A lysine projects from a helix of TPR repeat-containing protein 08, from Rickettsieae, placing a positive charge amid the largely nonpolar surface that a 64-residue minibinder is modelled to cover. All structures and binding changes described here are computed, and none has been measured.

Target sequence: MNDLGQYKEAMENFNIAIKYRSDNPEAYYNRGTVLMKLGYIQEAIENYDIAIKYKPNFAENYLEKGISLVSLGQYSKAKENFNLAIKYMPNLIEEYKLTIKKLTEFENFTIAKDYEQKLQILKKYS

Starting binder: MTRRERLERRVQSLGNQLRSMKAILFSDDDDDDEDDEARESRRQIFQAMYASVQAEYLIAKASL

Here is the predicted structure of the unmutated complex.
């Protein structure tokens, strides 16, 4: 099985599991998240762009697109997206810190650490 | 510990995180005098974090 076949099979399983719908911006965001975790960075950006098209004020799309762009070394474009994330959620950094703290208090350490790293990337390149 | 045993432990750990995050979501609502924009921002962030853990869980489970 080649890389494309494994990629398509993984995506079909995740579409079923997350109840993917082509006209739902949240579904495109979630698909982008799965693609990022599988290492398909450009494909993740394409899905974040579709989510942005349908819900252009959803800050999380711009944040995740920015992180994806950093992974590709496209720092100027990443900065543009981080600035848009902050534009649509001006308290984004503070709200992330509060949510990470709450997750840590409830012993959700892995996701808290993951988002702490994302917050550091945002701060560095924004 | 074998590769399969590590994956099984990871699936169990991720499943526990998803249950814990759901419990946080339902415990969060009514004691807060915050405006609707702040509450919606926090809900959006939490849902994004939940989706991230759910993606990890499904990938780990598919790898078994």
């Amino acid at each position: 099985m080649n890389d494309l076949g494994q990629y398509k099979e993984a995506m079909e399983n995740f579409n079923i599991a997350i109840k993917y719908r082509s006209d739902n911006p949240e579904a495109y965001y979630n698909r982008g998240t799965v693609l990022m975790k599988l290492g398909y960075i450009q494909e993740a950006i394409e899905n974040y762009d579709i989510a942005i098209k349908y819900k252009p004020n959803f800050a999380e799309n711009y944040l995740e697109k920015g992180i994806s762009l950093v992974s590709l070394g496209q720092y100027s474009k990443a900065k543009e997206n981080f600035n848009l994330a902050i534009k649509y959620m001006p308290n984004l950094i503070e709200e992330y810190k509060l949510t990470i703290k709450k997750l840590t208090e409830f012993e959700n350490f892995t996701i808290a650490k993951d988002y702490e790293q994302k917050l550091q990337i945002l701060k560095k390149y924004s | 510990m074998t590769r399969r045993e590590r994956l099984e432990r990871r699936v169990q750990s991720l499943g526990n995180q998803l249950r814990s995050m759901k419990a946080i979501l339902f415990s969060d609502d009514d004691d807060d005098d915050e405006d609707d924009e702040a509450r919606e921002s926090r809900r959006q962030i939490f849902q994004a974090m939940y989706a991230s853990v759910q993606a990890e869980y499904l990938i780990a489970k598919a790898s078994l």

That lysine, target K37, meets binder S52 and E56. The binder's second helix supplies most of the interface, running from target M89 and E95 to F14 and L38, while its first helix lies against target K102, L103 and F106. Mutations are always in the binder, and each round is compared with the parent, the best design so far.

## Round 1: S20I/S52W

Both serines form hydrogen bonds, S20 with target N108 and S52 with target K37. With isoleucine and tryptophan in their places, predicted affinity falls. No reliable pose emerges, so lost hydrogen bonding and crowding by the indole are only possible explanations.

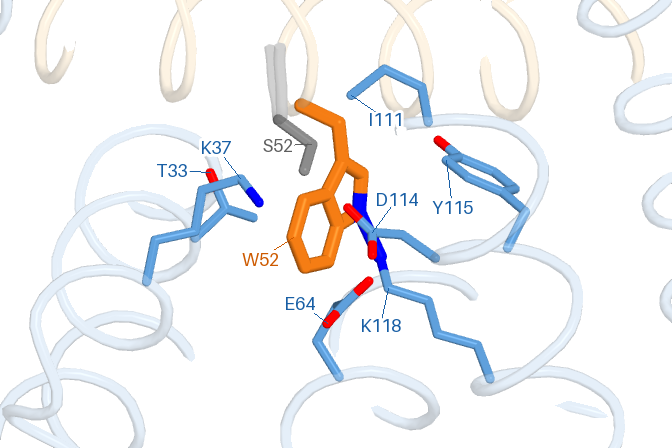
S52W near target K37, D114 and Y115, with the old side chain gray, the new one orange and target residues blue. Each close-up shows one of several predicted models, with close polar atoms joined by dashes; the text follows the consensus of the predictions, so the two can differ.

## Round 2: S20L/S41R

Leucine replaces the serine bonded to target N108, and arginine replaces the one resting on target M89. Predicted affinity decreases sharply. The model cannot place this binder with confidence, and either larger side chain could be responsible.

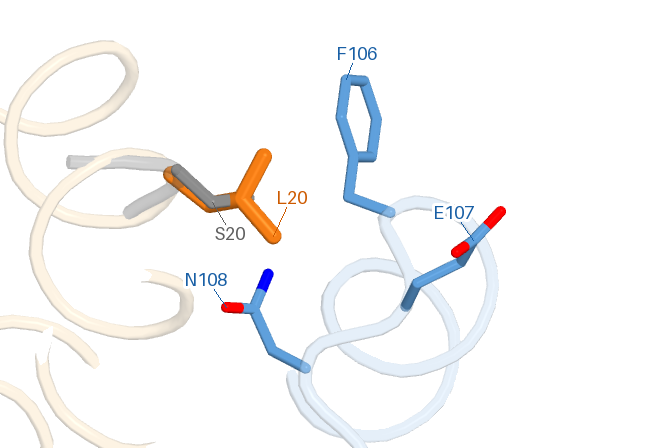
S20L, laid onto the parent's pose, near target F106, E107 and N108.

## Round 3: I45T

I45, which sits among target M89, E95, Y96 and T99, becomes the smaller, more polar threonine. Predicted affinity is about the same, and the parent stays. T45 keeps only E95, and the first helix loses some packing. New contacts elsewhere, including a hydrogen bond from binder Q17 to target N108, may compensate.

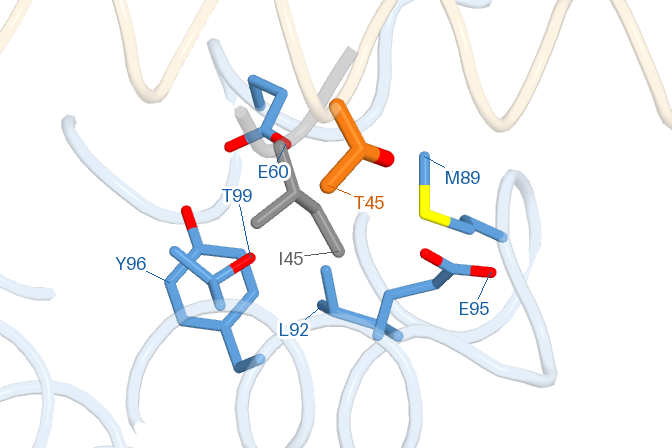
I45T among target M89, E95, Y96 and T99.

## Round 4: S52R

The serine bonded to target K37 changes alone, to arginine. The mutation is disfavored by the calculation. There is no dependable structure to inspect, but a long cation plausibly fits poorly beside target K37 and K118.

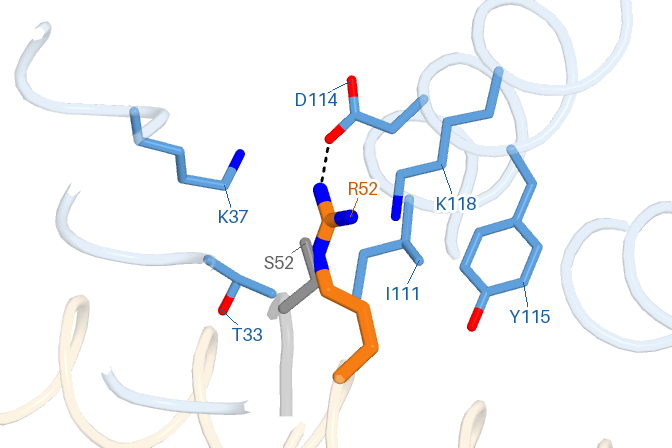
S52R near target K37, D114 and K118.

## Round 5: Q17K/A48L

Q17 only grazes target N108, T110 and I111, whereas A48 lies against target Y29 and E60 and has a backbone hydrogen bond with Y115. The double mutant is far less likely to bind, by the model. Its pose is uncertain. Leucine may overfill the alanine's space, although the added lysine could also matter.

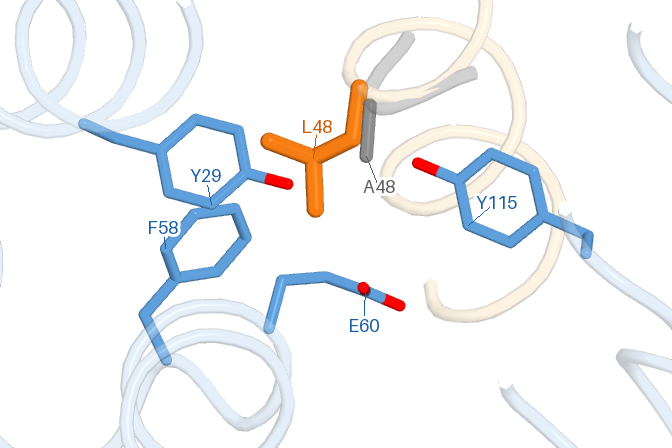
A48L, laid onto the parent's pose, among target Y29, F58, E60 and Y115.

## Round 6: S52F/L58I

Phenylalanine replaces the serine at target K37, and isoleucine replaces the leucine touching target F14. Predicted affinity is lower. The model settles on no clear arrangement. The result fits a poor tolerance for bulk at position 52, but the share of L58I is unknown.

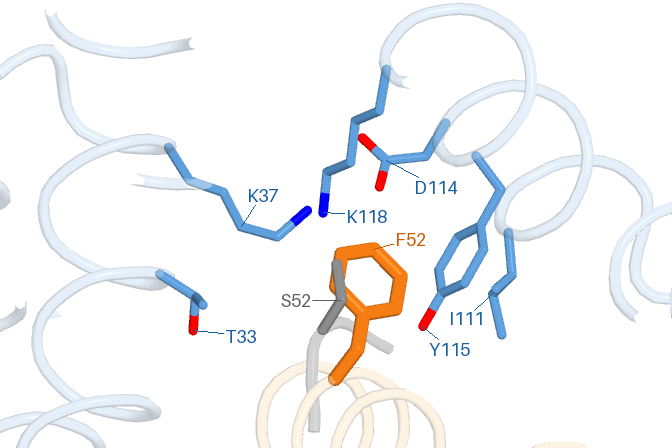
S52F near target T33, K37 and Y115.

## Round 7: E56D/S63Q

E56 lies along target K37 and forms a salt bridge with it, while S63 has no lasting partner. Predicted affinity rises greatly, and this variant becomes the parent. D56 keeps the bridge, Q63 brushes target Y7, and binder M49 gains target L103. The shorter acid may hold the lysine at less cost in flexibility, though neither mutation is tested alone.

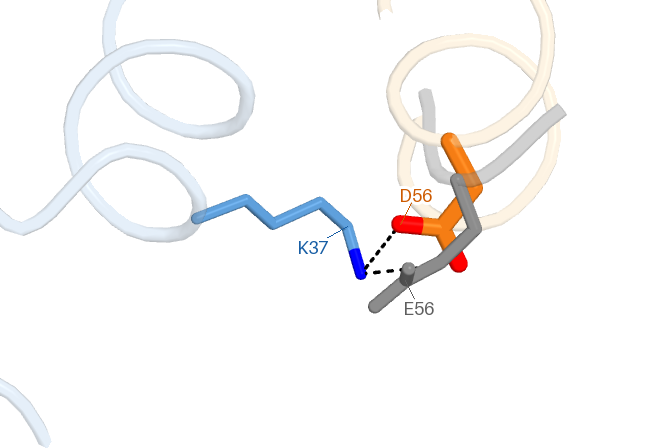
E56D beside target K37.

## Round 8: S20N/Q44R

In the parent, S20 bonds to target N108, and Q44 rests on target F58 and M89. Predicted affinity hardly moves, so neither mutation is kept. N20 bonds instead to the backbone of target F106. R44 forms a salt bridge with target E60 but also approaches K55, so attraction and repulsion may cancel.

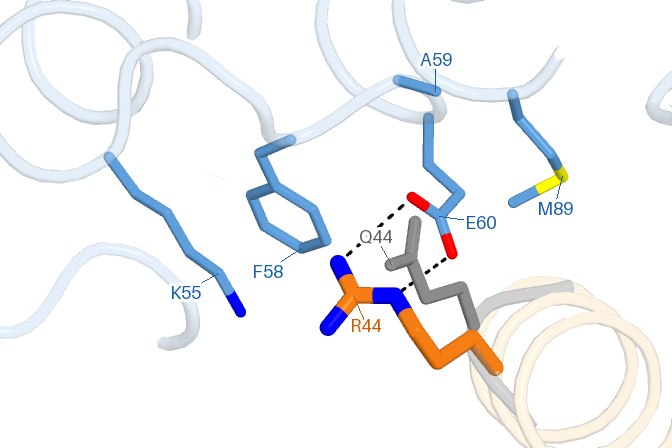
Q44R near target K55, F58 and E60.

## Round 9: I59S

Serine replaces an isoleucine nestled against target V34, K37 and L38. Predicted affinity falls steeply. No trustworthy pose remains, probably because a small hydroxyl side chain cannot cover this hydrophobic patch.

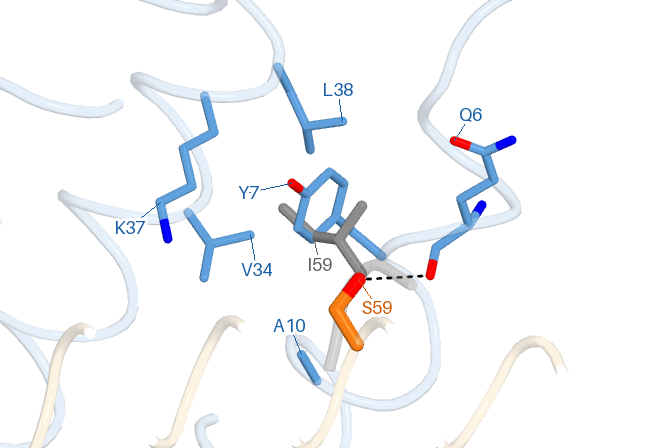
I59S near target Y7, V34, K37 and L38.

## Round 10: M49I

M49 reaches target T99, L103, I111 and Y115. With isoleucine there, predicted affinity increases, and the mutation is carried forward. I49 retains only Y115. Binder Q17 and Q54 gain target N108 and F14, respectively, while binder S20 and I24 lose N108 and F106. These exchanges do not clearly explain the gain, though a less flexible side chain may help.

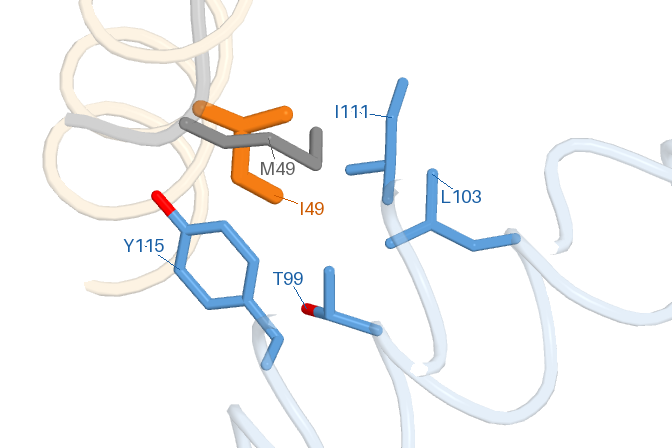
M49I among target T99, L103, I111 and Y115.

## Round 11: S41Y/Q44I

S41 now touches target M89 and E95 and hydrogen-bonds to N91, and Q44 lies on target F58 and M89. The pair is strongly disfavored by the calculation. Y41 adds target P90 but gives up the N91 bond, and I44 keeps only F58. Extra nonpolar surface seems a poor substitute for the original fit, but the two effects cannot be separated.

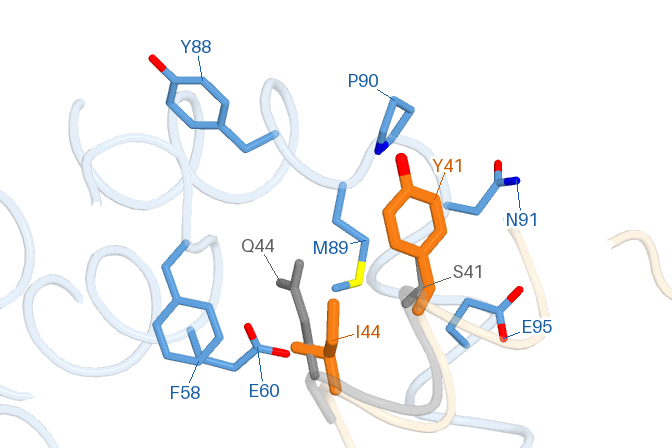
S41Y/Q44I near target F58, M89, P90 and N91.

## Round 12: L58K

Lysine replaces the leucine covering target A10 and F14. Predicted affinity is much lower. K58 scarcely reaches either residue, and binder Q54 and Q63 lose packing with target F14 and a hydrogen bond to Y7, respectively. A charged tip that prefers water probably loosens this end of the helix.

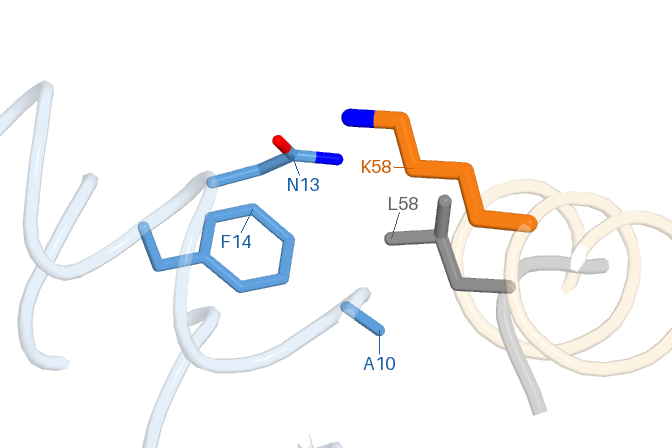
L58K near target A10, N13 and F14.

## Round 13: S52R/L58M

Here S52 bonds to target K37 and touches Y115, while L58 covers target A10 and F14. Predicted affinity decreases markedly, and the binding geometry is unresolved. Arginine was disfavored alone in round 4 and probably contributes again. Because the parent differs, the larger loss cannot simply be assigned to methionine.

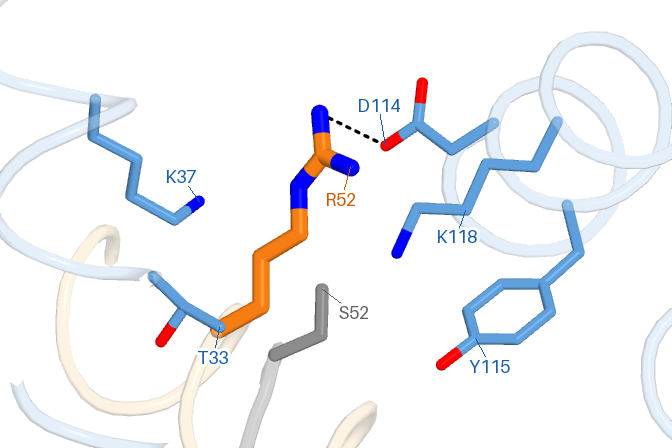
S52R near target K37, Y115 and K118.

## Round 14: S41F/A55D

Phenylalanine replaces the serine bonded to target N91, and aspartate replaces an alanine tucked against target T33, V34 and K37. By the model, this variant is much less likely to bind. It has no convincing pose. Burying a carboxylate at position 55 could be costly even near a lysine, as could losing the hydrogen bond at 41.

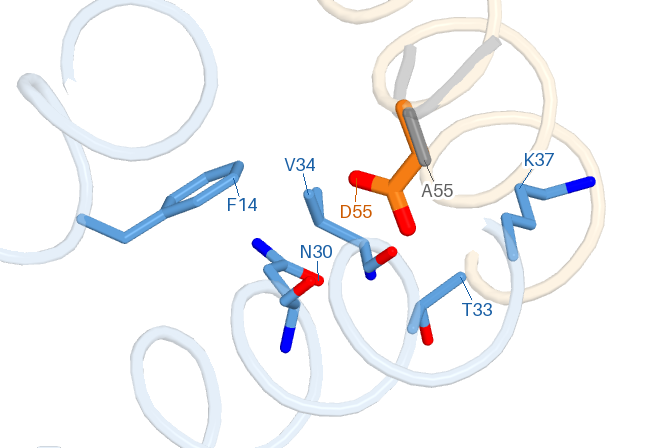
A55D, laid onto the parent's pose, near target T33, V34 and K37.

## Round 15: M21I/F46I

Neither M21 nor F46 holds a steady target contact in the current parent. With both changed to isoleucine, predicted affinity is higher, giving a new parent. I21 only skims target L103 and I111, and I46 skims target T99. The benefit may be indirect, through the seating of the first helix: binder S20 regains target N108, and binder I24 settles against target K102 and L103.

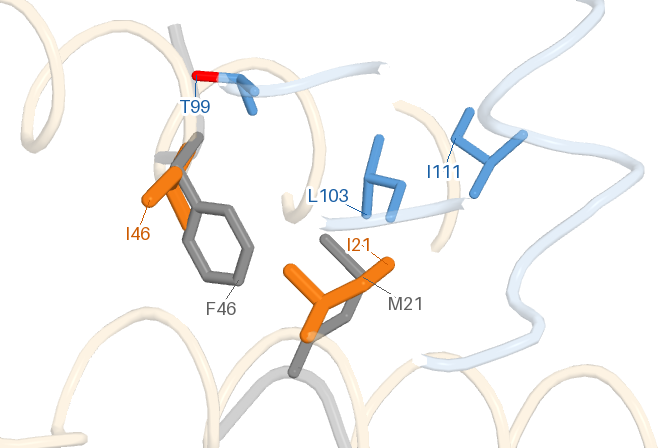
M21I/F46I near target T99, L103 and I111, with the old binder laid onto the new pose.

## Round 16: S20Q/S52D

Glutamine and aspartate replace the serines bonded to target N108 and K37. Predicted affinity decreases. Q20 finds no stable partner, and D52 forms a salt bridge with target K37 but sits near the like charge of D114. Binder I24 and I49 also lose packing, so the new ion pair is apparently outweighed.

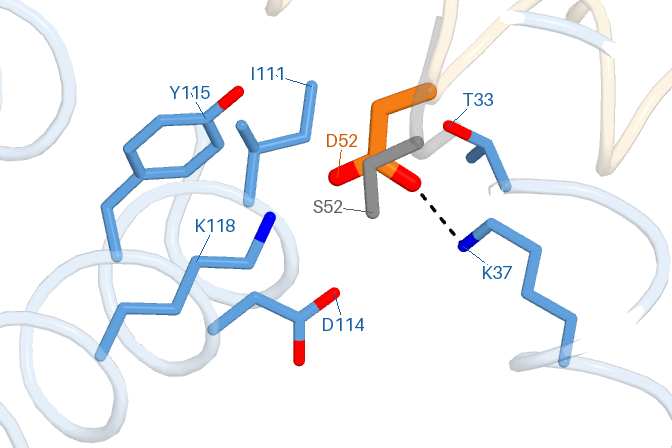
S52D near target K37, D114 and Y115.

## Round 17: A38R

A38, at the fringe of target N91 and E95, becomes arginine. Predicted affinity is essentially unchanged, and the parent is retained. R38 pairs with target E95 as binder R42 lets go of it, which suggests that one salt bridge merely replaces another.

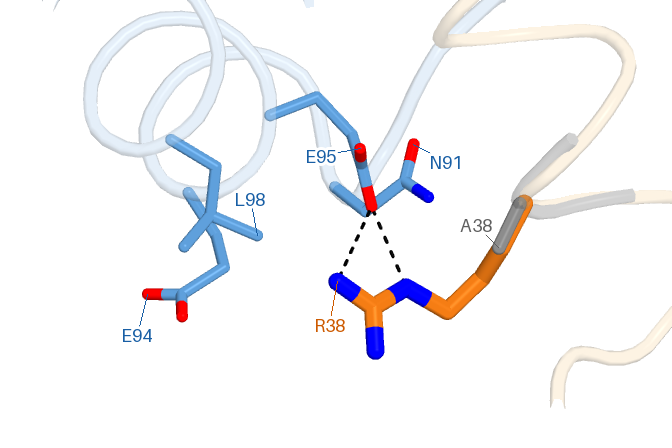
A38R near target N91, E94 and E95.

## Round 18: D29S/A38G

D29, in the binder's loop, forms a salt bridge with target K102, and A38 lightly touches target N91 and E95. Predicted affinity stays about level, and the mutations are not kept. G38 remains marginal, the bridge disappears, and binder A62 and Q63 lose packing against target Y7. The loop's ion pair may be worth little because water competes for both charges.

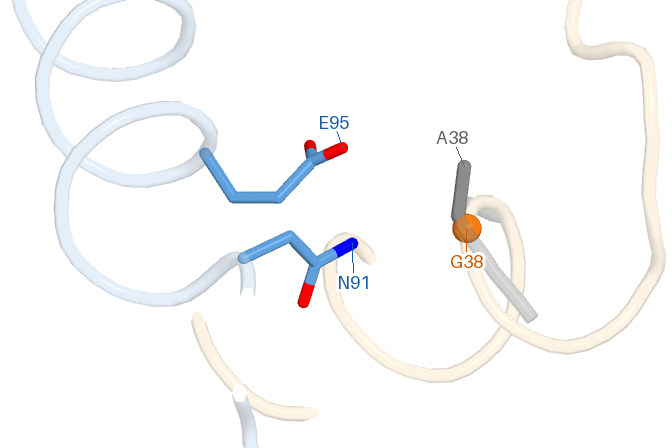
A38G near target N91 and E95.

## What the predictions favor

The best design is the round 15 variant, M21I/F46I/M49I/E56D/S63Q, whose predicted affinity is far higher than that of the start.

Final binder: MTRRERLERRVQSLGNQLRSIKAILFSDDDDDDEDDEARESRRQIIQAIYASVQADYLIAKAQL

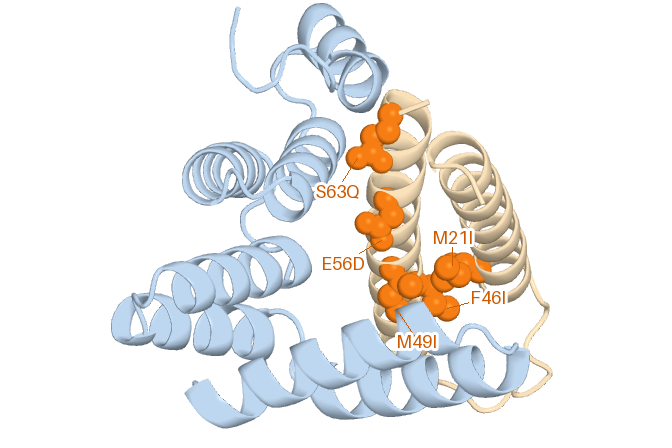
The final complex, with the target pale blue, the binder pale orange and the side chains that differ from the start as orange spheres.

The predictions favor a helix that lays nonpolar side chains on both sides of target K37. On one side, binder L58 covers target A10 and F14, and binder I59 covers target Y7, V34 and L38. Lysine at 58 or serine at 59 is enough to lower predicted affinity greatly. On the other side, isoleucine is preferred to methionine at binder position 49, against target L103, I111 and Y115. Binder I45 also packs broadly, yet tolerates threonine.

Around target K37 itself, the favored binder residues are short: serine at 52, alanine at 55 and aspartate at 56, the last tested only together with Q63. Every variant that replaces S52, whether with an aromatic, basic or acidic residue, is disfavored. Small residues also appear safest at binder positions 41, 48 and 55, although that evidence comes from paired mutations.

On the first helix, the best design keeps S20 bonded to target N108 and I24 against target K102, L103 and F106, perhaps helped by the isoleucine pair at 21 and 46. Variants that add or remove peripheral salt bridges change predicted affinity little, so the calculations favor preserving the hydrophobic cover and the close fit around the lysine over adding charge at the edges.